# Mutating a nanobody against Photobacterium lysyl-tRNA synthetase

The target is a lysyl-tRNA synthetase from Photobacterium, possibly just one domain of it. The binder is a 126-residue nanobody, numbered sequentially rather than by an antibody scheme.

Target sequence: MKLSQLKHWLKSSEGQIPKCVLTSYAGQSDYLMEIEYKHQLAPLKNEQDEMLYFQSIEQVKSLLRPLGITSVVLRIIDPYDEFSPDGQLSTCREDMIISL

Starting nanobody: QVQLVESGGGPVEAGGSLRLSCAASGRINDNYGLAWFRQAPGKEREFLSVLSLSSGSTSIADSVKGRFTMSRDPAKITVYLQMNGLKPEDTAVYYCAAARFYYDGGDSDTLRVFDWGQGTQVTVSS

The site centers on the target strand L52–F54 and the preceding loop, which carries Q48, D49 and E50. Target D30 lies nearby, as do the helical residues L3, K7, Q59 and L63. The nanobody's CDR3 runs along the strand, hydrogen bonding backbone to backbone with target Y53.

All structures and effects on binding here come from a prediction model, and none from the bench. Each mutant is made from, and compared with, the current best design, called the parent.

## S52D

Binder S52, in CDR2, grazes target E50. With aspartate here, predicted stability is essentially unchanged. The new side chain rests against E50, but like charges may cancel any benefit of the closer contact. The parent keeps serine.

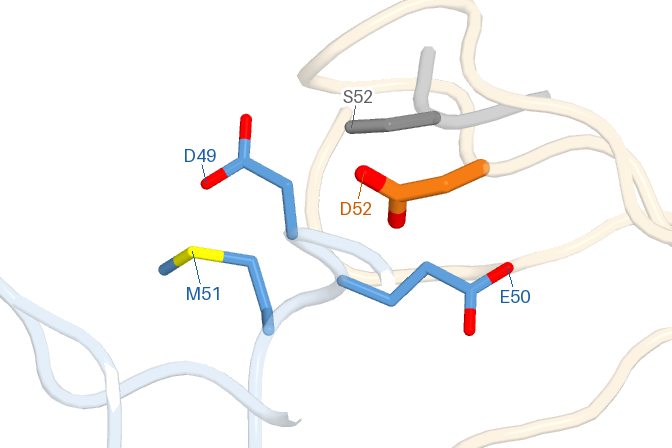
S52D near target D49, E50 and M51, with the old side chain gray, the new one orange and target residues blue. Here and below, any dashes link polar atoms that lie close in one sampled model; the description keeps to bonds found in a majority of the models.

## S57M

Also in CDR2, binder S57 lightly touches target D49 and E50. Methionine is predicted to leave the complex about as stable as before. It lies against D49, a charged residue that probably offers a hydrophobic side chain little, and is not kept.

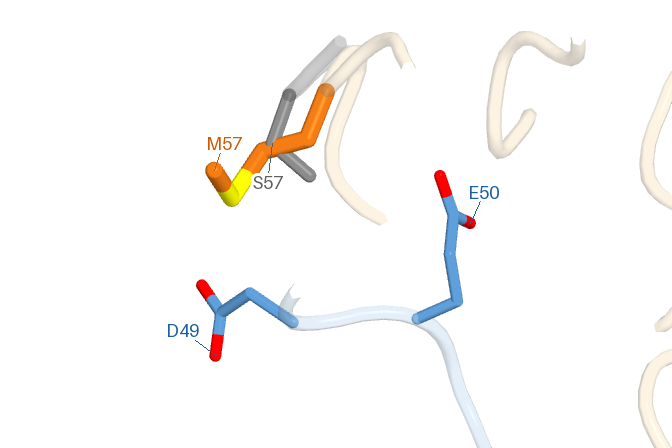
S57M beside target D49 and E50.

## F101R

Binder F101, in CDR3, sets its ring against target E50 while its backbone pairs with target Y53. Arginine is predicted to stabilize the complex. It preserves the backbone pairing and forms a salt bridge with E50, likely a better partner for a carboxylate than a nonpolar ring. This mutant becomes the parent.

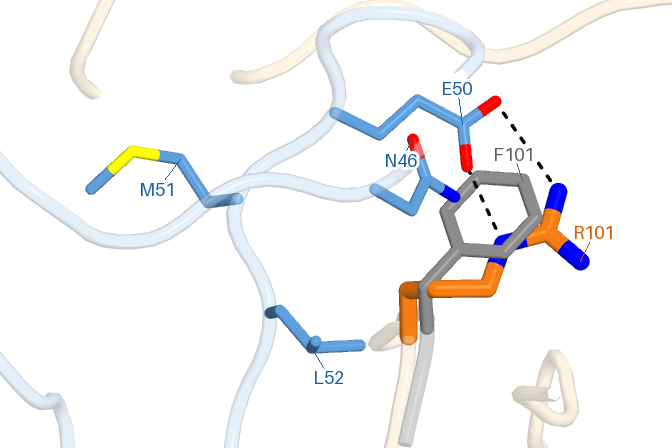
F101R with target N46, E50, M51 and L52.

## Y102N

Binder Y102 hydrogen bonds to target D30 and nestles against target D30, Y53, F54 and Q55. The change to asparagine is predicted to destabilize the complex severely. Only Q55 remains in contact, now with a hydrogen bond, and binder R112 finds another to target S29. These apparently cannot replace a ring that spans the surface and delivers a hydroxyl to D30. Tyrosine stays.

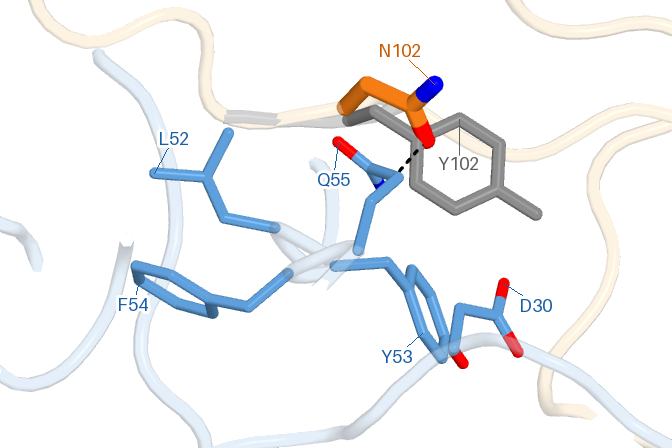
Y102N among target D30, Y53, F54 and Q55.

## R101L

Binder R101 holds the salt bridge to target E50 and the backbone pairing with target Y53. A large destabilization is predicted for leucine. The model cannot place this mutant reliably, so its contacts are unknown, though losing the charge opposite E50 is a plausible cause. Arginine is retained.

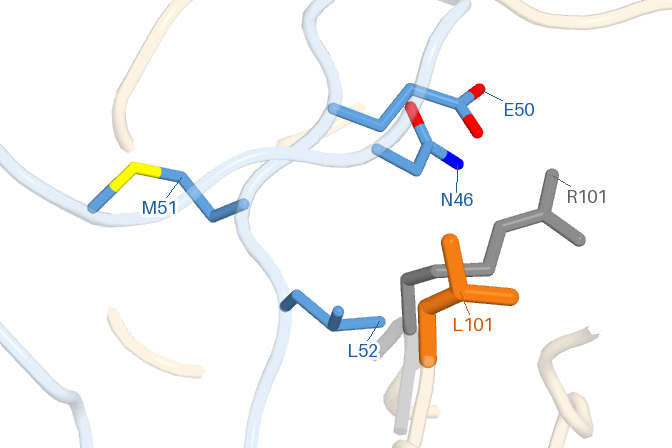
R101L with target N46, E50, M51 and L52.

## D30E

The binder's own D30, in CDR1, has no consistent contact with the target. Glutamate makes no appreciable difference to predicted stability. It keeps the same charge and also finds no partner, so the parent stands.

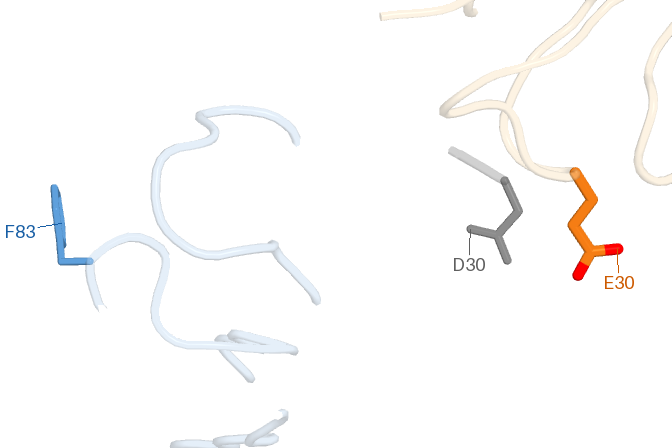
Binder D30E, with target F83 drawn.

## S59I and R100K

Binder S59, in CDR2, hydrogen bonds to target E50. Binder R100, in CDR3, forms a salt bridge with target D30 and leans on target Y53. Together, the mutations are predicted to stabilize the complex.

I59 trades the hydrogen bond for contact with target Q48 and E50. K100 retains arginine's interactions and adds a hydrogen bond to target Q28. Either change could account for the gain, since neither is tested alone. Both pass into the new parent.

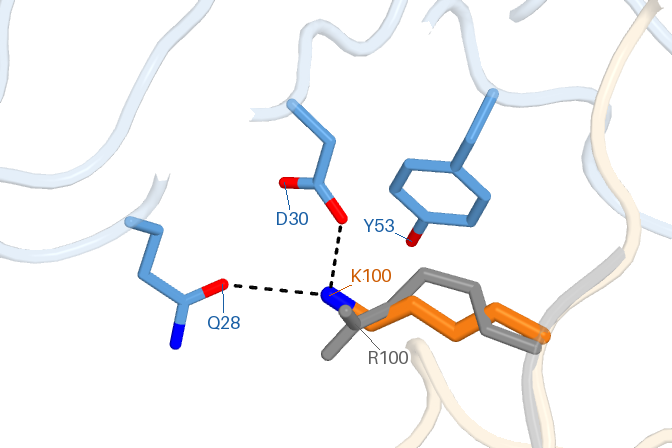
R100K with target Q28, D30 and Y53.

## Y102A and G106M

Binder Y102 reaches across target D30 and Y53–Q55, and the backbone of binder G106 hydrogen bonds to target K7. This pair of mutations is predicted to destabilize the complex greatly, and no dependable binding arrangement emerges. Losing the ring could suffice, given Y102N, but methionine might also disturb a loop shape that needs glycine. Neither mutation is kept.

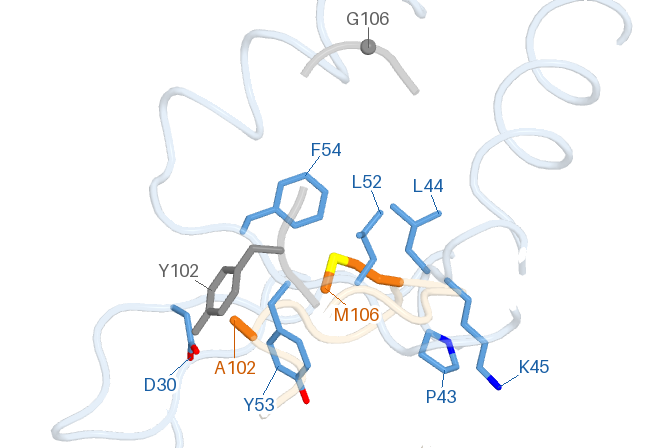
Y102A and G106M laid onto the parent's pose, with target residues including D30, Y53 and F54.

## R112K

In this parent, CDR3 residue R112 has no lasting partner on the target. Lysine is predicted to destabilize the complex. It brushes target Q55, while the bond from binder G106 to target K7 disappears. Since the charge is unchanged, an indirect effect on CDR3 shape is possible. The mutant is dropped.

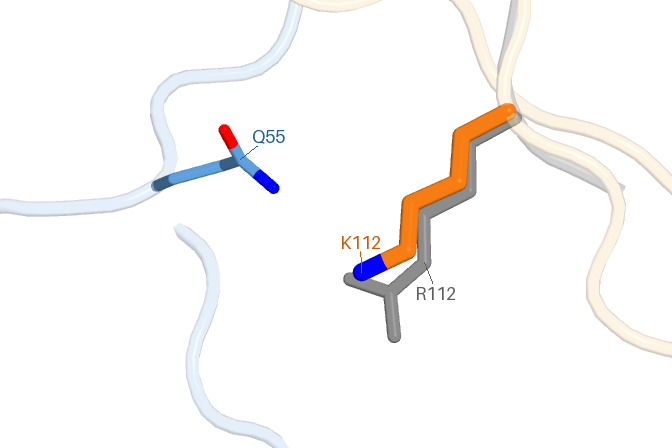
R112K near target Q55.

## N31L

Binder N31, in CDR1, sits against target Y53 and hydrogen bonds to it through both backbone and side chain. With leucine, the prediction is a strongly destabilized complex.

L31 disengages, and binder S55, S57 and I59 lose their hold on target Q48 and D49. New contacts from binder R27, Y32 and R112 to target Y25, E50 and Q55, respectively, do not compensate. A small polar residue here may help seat both CDR1 and CDR2. Asparagine stays.

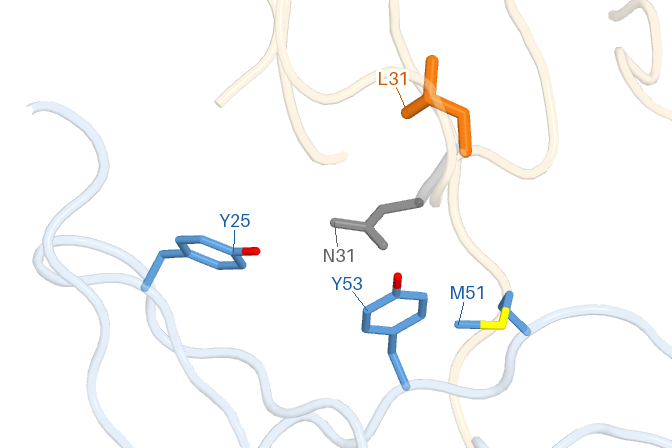
N31L with target Y25, M51 and Y53.

## Y32S

Binder Y32, the next CDR1 residue, makes no regular contact with the target. Serine is predicted to stabilize the complex.

S32 itself only skims target Y53. Its neighbor N31 gives up the side-chain hydrogen bond to Y53 but settles against target L32 and M51, and binder R112 gains a hydrogen bond to target Q55. Removing the bulky ring may let CDR1 fit more closely. This mutant is the new parent.

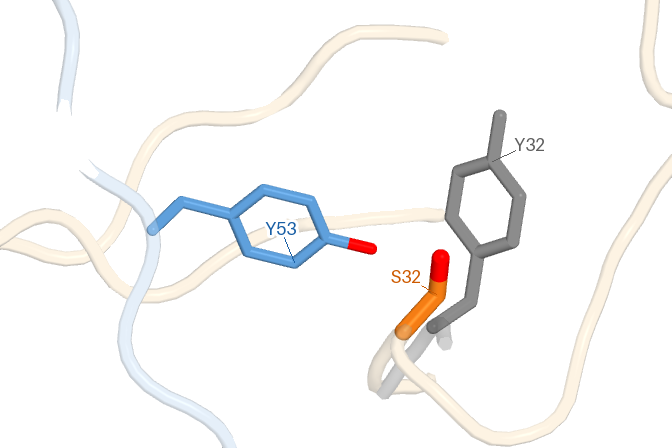
Y32S beside target Y53.

## S55Q

Binder S55, in CDR2, hydrogen bonds to the backbone of target D49. Glutamine is predicted neither to stabilize nor to destabilize the complex noticeably. It hydrogen bonds to target K45 and touches K45, D49 and M51, while binder S57 takes over the bond to D49. This looks like an even exchange, and the parent keeps S55.

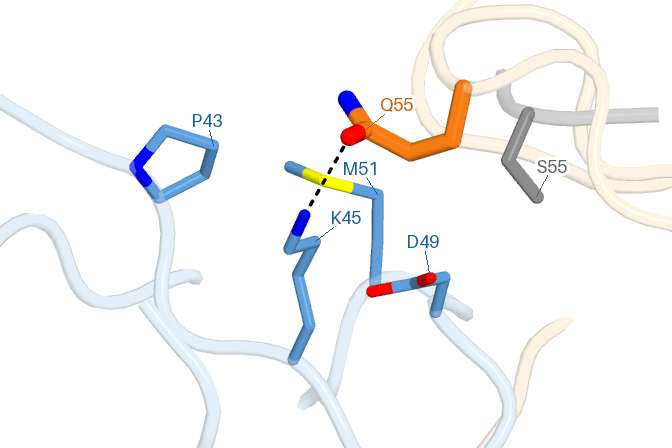
S55Q with target P43, K45, D49 and M51.

## N29Y and I59M

Binder N29 has a glancing contact with target Y53, and binder I59 rests on target Q48. The double mutant is predicted to destabilize the complex. Neither new side chain engages the target consistently, and binder N31 no longer lies snugly against Y53. The cost could arise in CDR1, CDR2 or both, and both mutations are discarded.

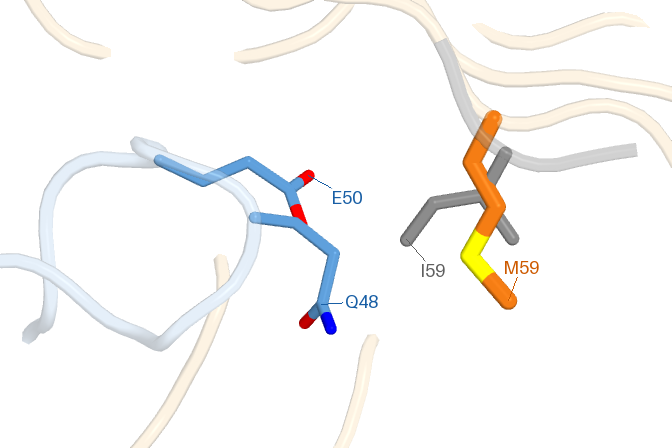
I59M near target Q48 and E50.

## D109F

Binder D109, in CDR3, hydrogen bonds to target N46 and touches N46 and L52, with its charge close to the like charge of target E50. Phenylalanine is predicted to destabilize the complex.

The ring meets target L52 and F54, but the N46 bond is gone. Neighbors also rearrange: binder R101 shifts its packing from target E50 to L52, and binder Y103 from target L3 to S62. These changes seem to outweigh any relief of repulsion, so D109 remains.

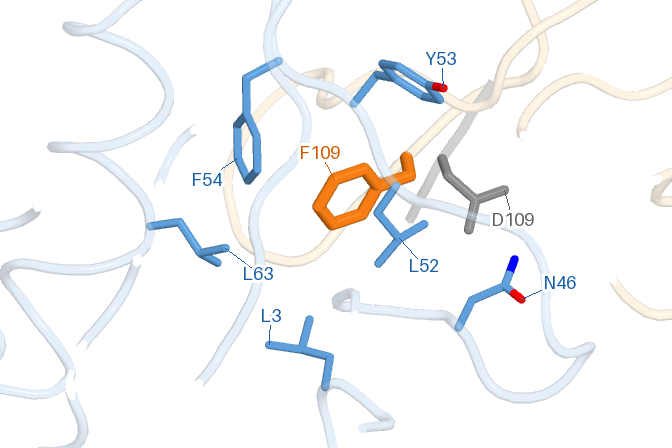
D109F among target L3, N46, L52, F54 and L63.

## G33N

Binder G33, in CDR1, has no persistent target contact. Predicted stability falls when it becomes asparagine. N33 just reaches target E50, while binder S55, S57 and I59 release target Q48 and D49. An added side chain may crowd the approach of CDR2 to that loop. Glycine is kept.

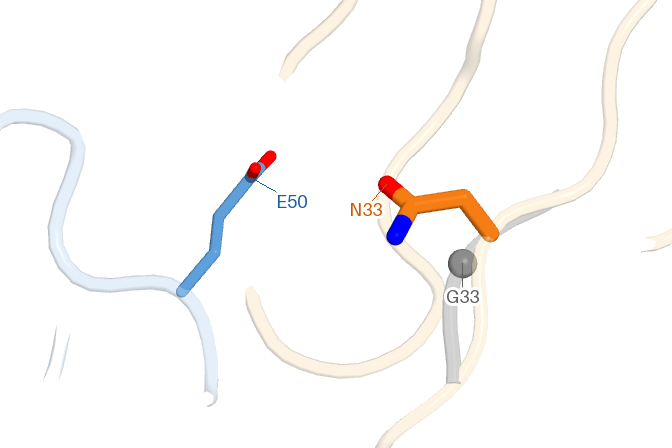
G33N near target E50.

## R101F

Binder R101 lies along target E50, forms a salt bridge with it and pairs with the backbone of target Y53. Restoring the original phenylalanine is predicted to destabilize the complex sharply.

The ring still touches E50 and the backbone pairing survives, but the salt bridge goes, along with the hydrogen bonds from binder S55 and S57 to the target loop. A new bond from binder S52 to E50 does not make up for them. As with leucine, the missing positive charge is the likely cause, and arginine stays.

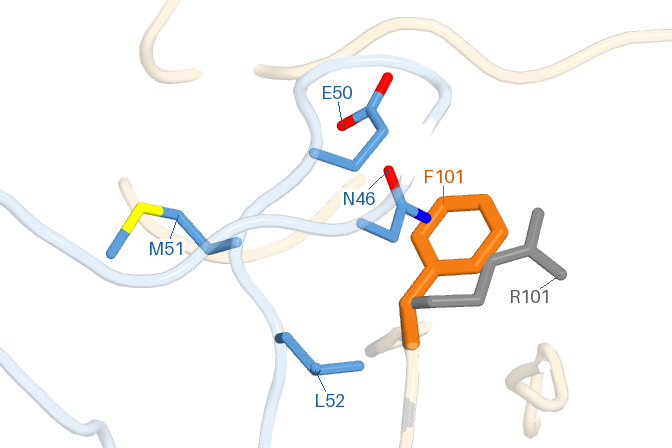
R101F with target N46, E50, M51 and L52.

## N31Y

Binder N31 now fits against target L32, M51 and Y53, with a backbone hydrogen bond to Y53. Tyrosine is predicted to destabilize the complex.

The nanobody shifts position and Y31 loses touch with the target. Binder D30 takes over the bond to Y53, but CDR2 again lets go of target Q48 and D49. Like leucine, tyrosine is probably too bulky or too nonpolar here, and it is not adopted.

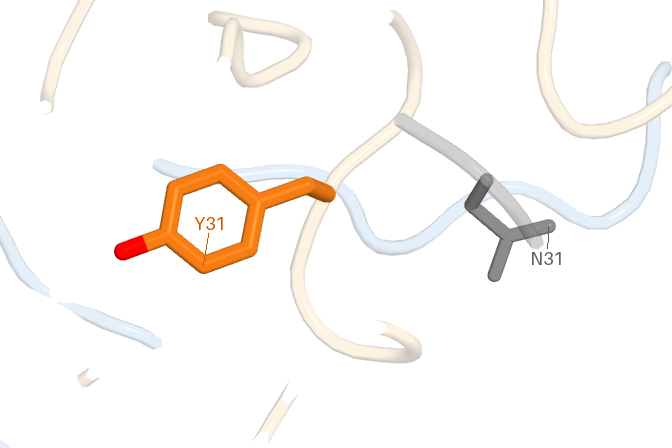
N31Y with the parent laid onto the mutant's pose, and no target residue near enough to draw.

## The final design

The best design carries Y32S, S59I, R100K and F101R. It is predicted to form a far more stable complex than the starting nanobody, and its interface is modelled with confidence.

Final sequence: QVQLVESGGGPVEAGGSLRLSCAASGRINDNSGLAWFRQAPGKEREFLSVLSLSSGSTIIADSVKGRFTMSRDPAKITVYLQMNGLKPEDTAVYYCAAAKRYYDGGDSDTLRVFDWGQGTQVTVSS

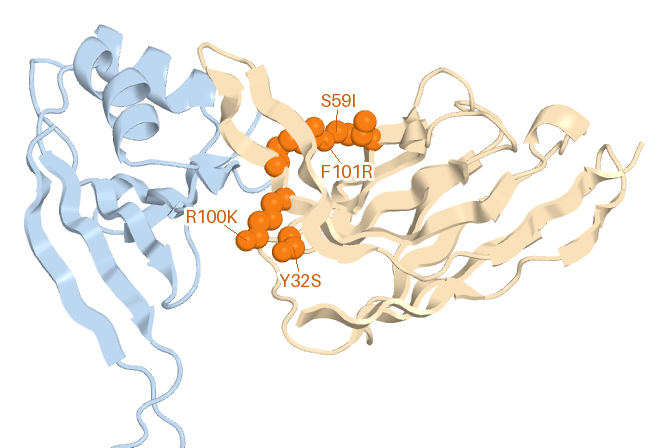
The final complex, with the target pale blue, the binder pale orange and side chains that differ from the start as orange spheres.

## What this target wants from a binder

The predictions favor a CDR3 that pairs with the backbone of target Y53 through binder positions 101 and 103, with positive side chains facing the acids on either side. Arginine at 101 suits target E50, while lysine at 100, tested only alongside S59I, reaches target D30 and Q28. Position 102 favors tyrosine, with its broad ring and its hydroxyl for target D30.

Binder D109, bonded to target N46, is preferred over phenylalanine, and R112 over lysine. Binder Y103 covers target L3, F54 and L63, and binder G106 and D107 engage target K7, though none of these binder residues is mutated alone.

In CDR1, the predictions favor compact residues: asparagine at 31, serine at 32 and glycine at 33. In CDR2, binder S55, S57 and I59 hold target Q48 and D49, and the larger side chains tried at 52, 55 and 57 bring no predicted gain. The changes to avoid are a nonpolar residue at 101, loss of the ring at 102, and added bulk at 31 or 33, which repeatedly coincides with CDR2 losing its grip on the target loop.